User: How can an antibody grip a surface that mixes hydrophobic side chains with charges and backbone groups needing polar partners? The target is the bacterial UPF0235 protein RAS2_25690.

Target: MSASTPNPFSRCCLPTPQGVEIKVKVVPGASRSQIAGALGDALKVQVTAPPEKGKANEAVIALLAAKFQLPRSDISLIAGATSPRKTFLVRGISLEVIVSALASS

Starting Fv: VH: EVTLKESGPALVKPTQTLTLTCTFSGFSLSTPGVAVGWIRQPPGKALEWLANILWNDMKSYNPSLKNRLTISKDTSKNQVVLTMTNMDPVDTATYYCARLVKPFYGVWGQGTMVTVSS VL: DIQMTQSPSSLSASVGDRVTITCLASEDISSWLAWYQQKPGKAPKLLIYAASSLQSGVPSRFSGSGSGTDYTLTISSLQPEDFATYYCQQSLSSPYTFGGGTKVEIK

Advisor: Here, VL W32 covers target C13, L14, P15, V20 and L95, while polar groups meet target R11 and E96. Numbering is sequential along each chain. Every structure and effect on binding is computed rather than measured. Each round mutates the incumbent, the best design so far, and is judged against it.

User: VH S60 hydrogen-bonds to target E96. Is binding preserved in the S60->H variant?

Advisor: No, it's predicted to be reduced. No reliable pose emerges, but histidine may be too bulky to replace serine's hydroxyl.

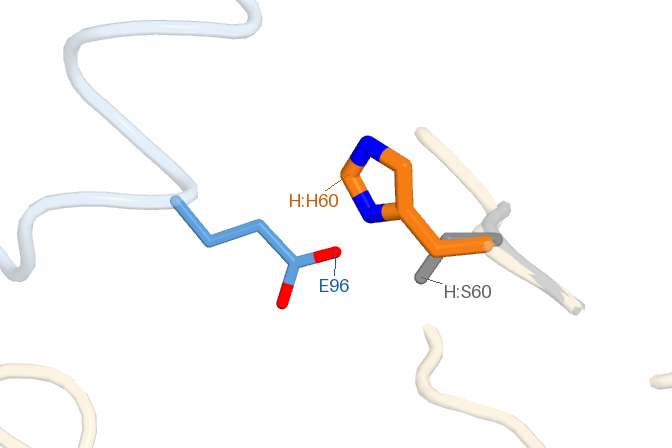
VH S60->H overlaid on the incumbent's pose near target E96, with the old side chain gray, the new orange and target residues blue. Dashes in these pictures mark polar contacts in a single prediction; a bond that most other predictions lack is treated as absent in the text.

User: VL S31 touches target P15, and VL W32 bonds to target C13's backbone while covering the hydrophobic patch. Does S31->Y with W32->F strengthen, weaken or preserve binding?

Advisor: Weakens, by this estimate. The pose is uncertain. Phenylalanine lacks tryptophan's ring NH, though either mutation could be responsible.

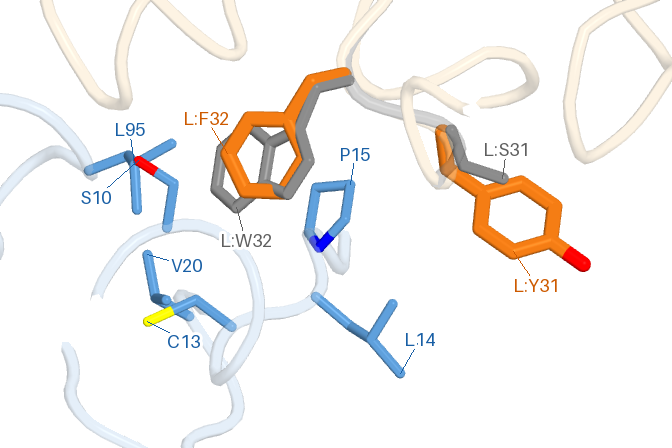
VL S31->Y and W32->F overlaid on the incumbent's pose, with target S10, C13, L14, P15, V20 and L95.

User: VL S30 grazes target L14 and P15. How would S30->N change engagement?

Advisor: It strengthens predicted engagement and is carried forward. Asparagine hydrogen-bonds to target C13's backbone, probably because its amide reaches farther than serine's hydroxyl.

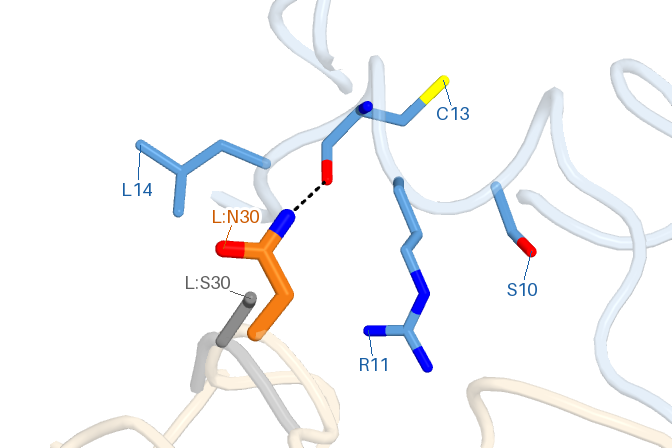
VL S30->N with target S10, R11, C13 and L14.

User: VH N52 hydrogen-bonds to target E96. Does N52->S impair binding?

Advisor: Yes, modelled binding is impaired. There is no dependable pose, but serine may fall short of the carboxylate.

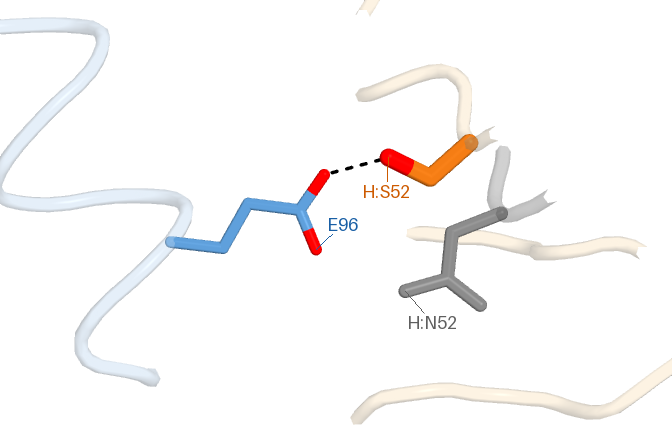
VH N52->S with target E96.

User: VH P103, in CDR-H3, rests against target S94. Is P103->N bad news for binding?

Advisor: No, good news: predicted binding rises sharply, and this becomes the incumbent. Asparagine keeps that contact and hydrogen-bonds to target L95's backbone. Proline has no hydrogen to donate, so the mutation plausibly satisfies an exposed backbone group where the target's helix begins.

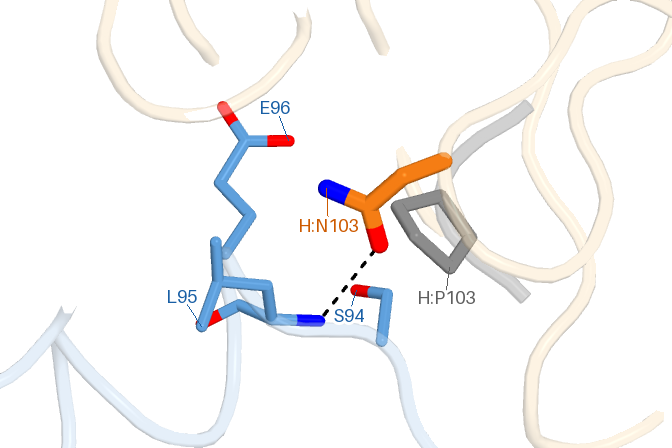
VH P103->N with target S94, L95 and E96.

User: Back to VH S60 and its bond to target E96. Is binding preserved with S60->F?

Advisor: No, it's predicted to be greatly reduced. The ring lies against target E96 and V97, and the antibody docks differently. Nonpolar contact seems a poor substitute for hydrogen-bonding to a charge.

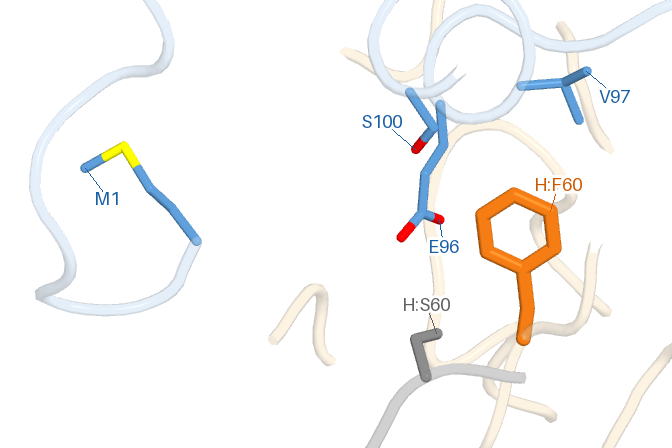
VH S60->F with target M1, E96, V97 and S100.

User: The framework residue VL Y49 sits against target P17. What is your best estimate for Y49->W?

Advisor: It weakens binding, by this estimate. Tryptophan touches both target T16 and P17, so the contacts don't explain the loss.

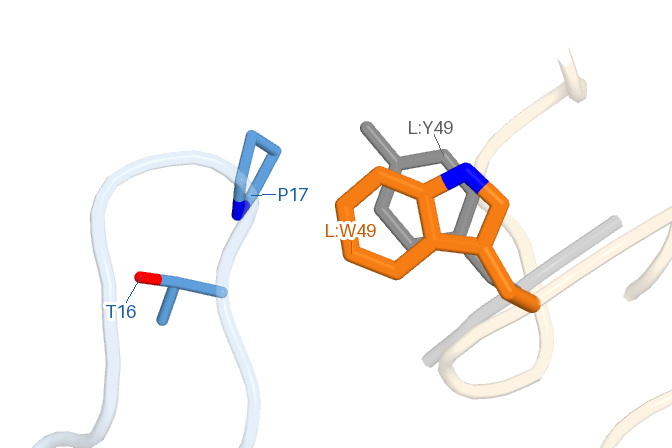
VL Y49->W with target T16 and P17.

User: How would VL Y49->T, at that same contact with target P17, change engagement?

Advisor: It greatly weakens computed engagement. Threonine makes no lasting contact, probably being too short, and a backbone bond between VH G33 and target G92 also disappears.

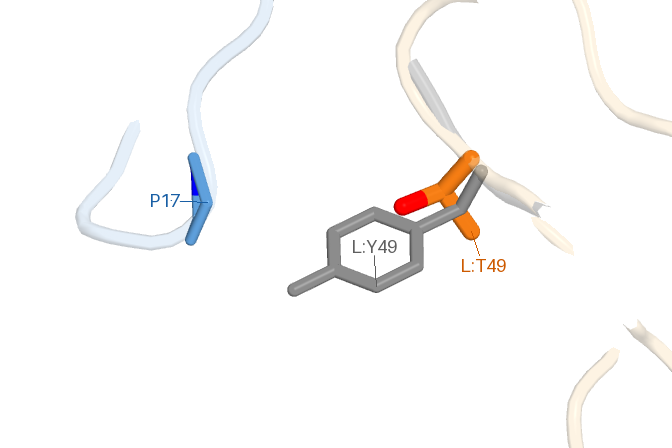
VL Y49->T with target P17.

User: In the incumbent, VL N30 bonds to the backbone of target R11 and C13. Does N30->Q impair binding?

Advisor: No; predicted binding is about the same, and asparagine stays. Glutamine bonds to the backbone of target S10 and C13, and both bonds to and leans on target R11. Either amide reaches target C13, which may be what matters.

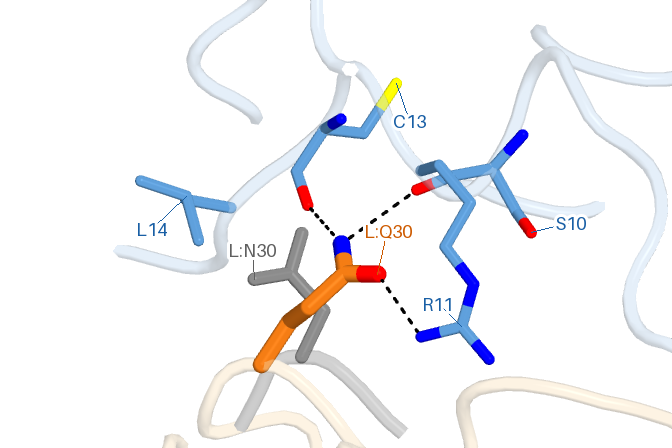
VL N30->Q with target S10, R11, C13 and L14.

User: VH F104 has no persistent target contact, and VL E27 forms a salt bridge with target R11. Is VH F104->L with VL E27->D bad news?

Advisor: Yes, predicted binding suffers badly, with no trustworthy pose. Aspartate may be too short for the bridge, or leucine may support CDR-H3 poorly; this round can't separate them.

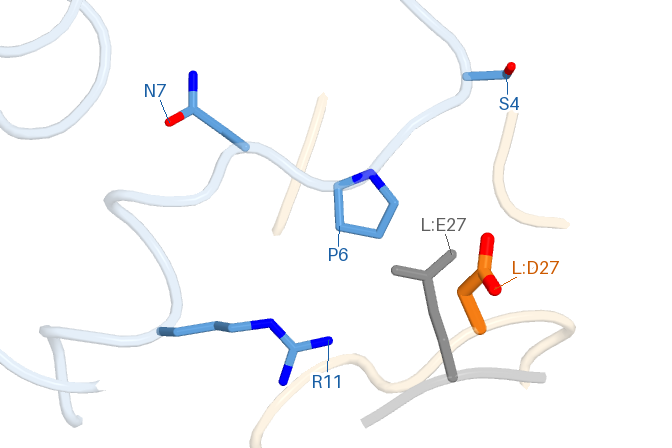
VL E27->D with target S4, P6, N7 and R11.

User: VL E27 pairs with target R11, and VL L92 touches target S10. Is binding preserved with E27->L and L92->E together?

Advisor: No, it's expected to fall steeply, and the pose is unresolved. One mutation removes a charge and the other puts one at a packing contact, so either could be costly.

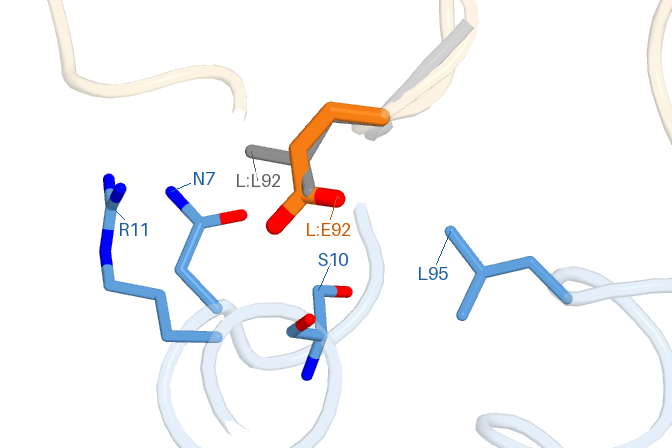
VL L92->E overlaid on the incumbent's pose, with target N7, S10, R11 and L95.

User: VH W55 now lies against target I93 and V97. Would W55->F strengthen, weaken or preserve binding?

Advisor: Weaken it, by this estimate. Phenylalanine keeps target I93 but loses V97, suggesting the larger ring is needed to span both. A new bond from VL D1's backbone to target S4 apparently doesn't compensate.

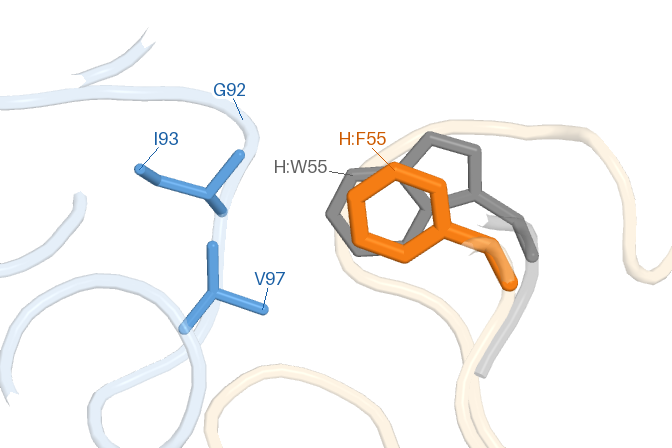
VH W55->F with target G92, I93 and V97.

User: VH A35 makes no stable target contact, and VL S91 just brushes target L95. How would VH A35->V with VL S91->Q change engagement?

Advisor: The pair strengthens predicted engagement, and both join the incumbent. Valine only grazes target S94, and glutamine target L95. VH K102 trades its bond to target P17's backbone for packing, and VH G33 loses its bond to target G92. These contacts don't explain the gain, and neither mutation can take sole credit.

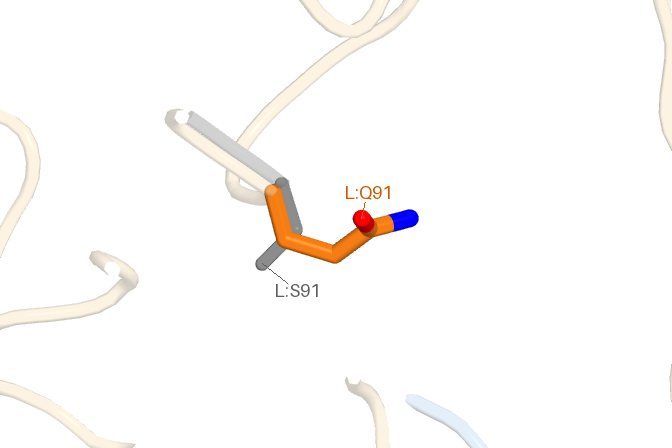
VL S91->Q, with no target residue close enough to draw.

User: VL Y49 still rests on target P17. Does Y49->M impair binding?

Advisor: Yes, computed binding is impaired. Methionine keeps the contact, VH L54 meets target V97, and VH K102 regains its bond to target P17. A flexible chain may simply fit proline less well than tyrosine's flat ring.

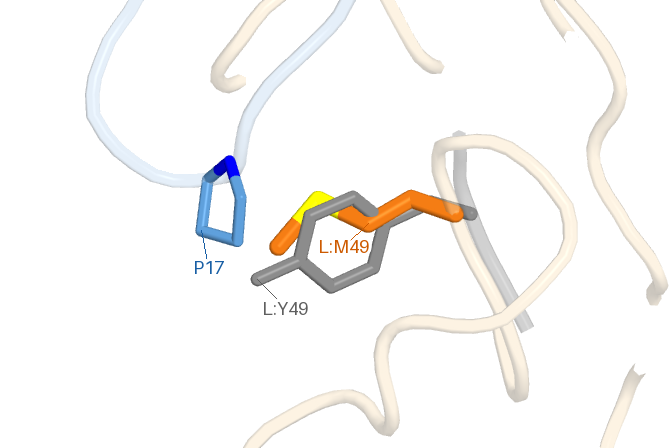
VL Y49->M with target P17.

User: VL W32 covers the hydrophobic patch and bonds to target C13, while VL Y49 meets target P17. Is W32->F with Y49->P bad news?

Advisor: Yes, modelled binding suffers heavily. Phenylalanine loses the hydrogen bond and target V20, and proline has no consistent contact. VH W55 and M58 let go of target I93 and E96 respectively, though VH L54 and K102 gain contacts. Either mutation could contribute, and proline may also distort the framework.

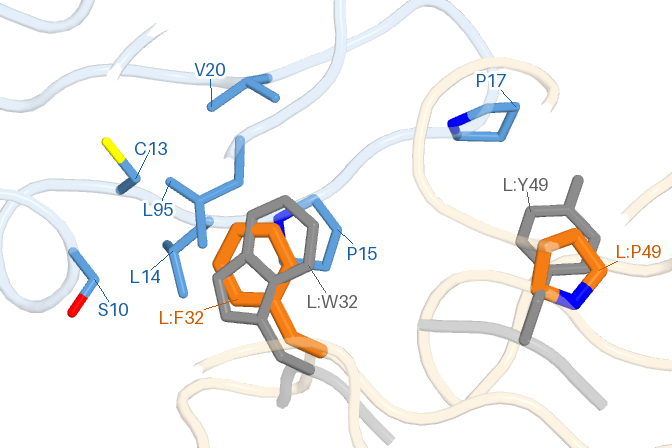
VL W32->F and Y49->P with target C13, L14, P15, P17, V20 and L95.

User: Taking VL W32 alone, on that same patch, is binding preserved with W32->I?

Advisor: No, it's predicted to be far weaker, with no convincing pose. Hydrophobicity alone seems insufficient, since isoleucine has neither the broad face nor the ring NH.

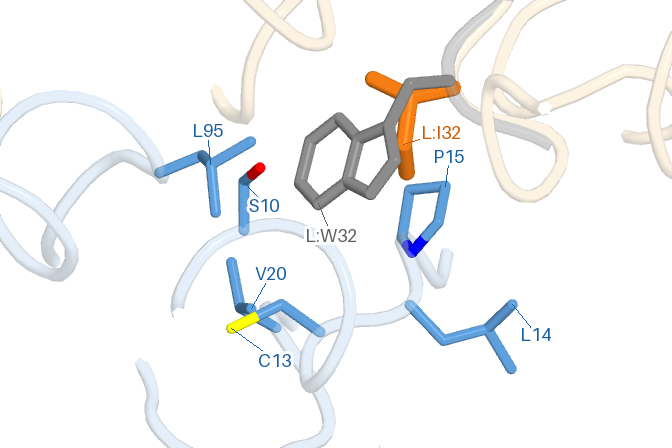
VL W32->I overlaid on the incumbent's pose, with target S10, C13, L14, P15, V20 and L95.

User: VH S60 bonds to target E96, which VL Y96 only skims. What is your estimate for VH S60->K with VL Y96->Q?

Advisor: The pair weakens binding, by this estimate. Lysine merely brushes target E96 and S100, forming no salt bridge, and glutamine stays marginal. VH L54 gains target V97 while VH W55 loses target I93. Losing serine's bond is a plausible cause, though not isolated here.

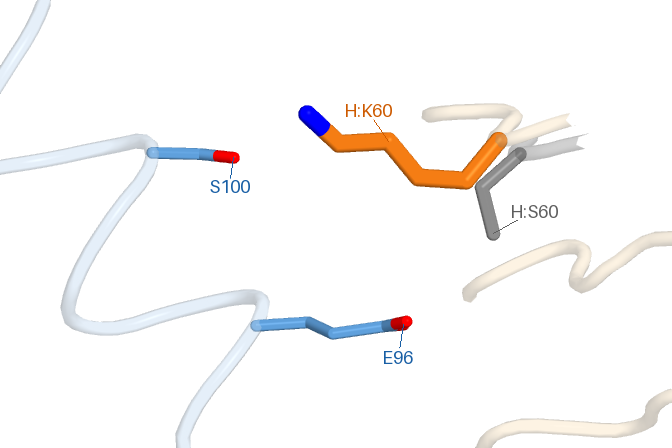
VH S60->K with target E96 and S100.

User: Which design ranks highest overall?

Advisor: The one carrying VH A35->V and P103->N with VL S30->N and S91->Q. It is predicted to bind far better than the start, with a confidently modelled interface.

Its sequence: VH: EVTLKESGPALVKPTQTLTLTCTFSGFSLSTPGVVVGWIRQPPGKALEWLANILWNDMKSYNPSLKNRLTISKDTSKNQVVLTMTNMDPVDTATYYCARLVKNFYGVWGQGTMVTVSS VL: DIQMTQSPSSLSASVGDRVTITCLASEDINSWLAWYQQKPGKAPKLLIYAASSLQSGVPSRFSGSGSGTDYTLTISSLQPEDFATYYCQQQLSSPYTFGGGTKVEIK

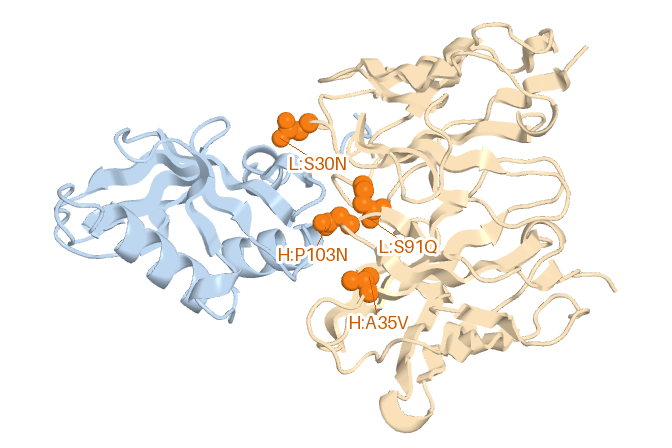
The final complex, target pale blue and binder pale orange, with side chains that differ from the start as orange spheres.

User: What does this target want from a binder?

Advisor: The predictions favor particular aromatics on its nonpolar surfaces: tryptophan at VL 32 over target C13, L14, P15, V20 and L95, tyrosine at VL 49 on target P17, and tryptophan at VH 55 across target I93 and V97.

They favor amides facing its backbone: asparagine at VH 103 for target L95, and asparagine or glutamine at VL 30 for target C13. Target E96 is best served by the compact donors VH N52 and S60. An acid near target R11 looks useful, although VL E27 is only mutated in pairs and VL D28 holds that salt bridge in the final model. VH V35 and VL Q91 are favored together.

The predictions argue against adding bulk at VH 60, shortening VH N52, or replacing those three aromatics, even with other rings.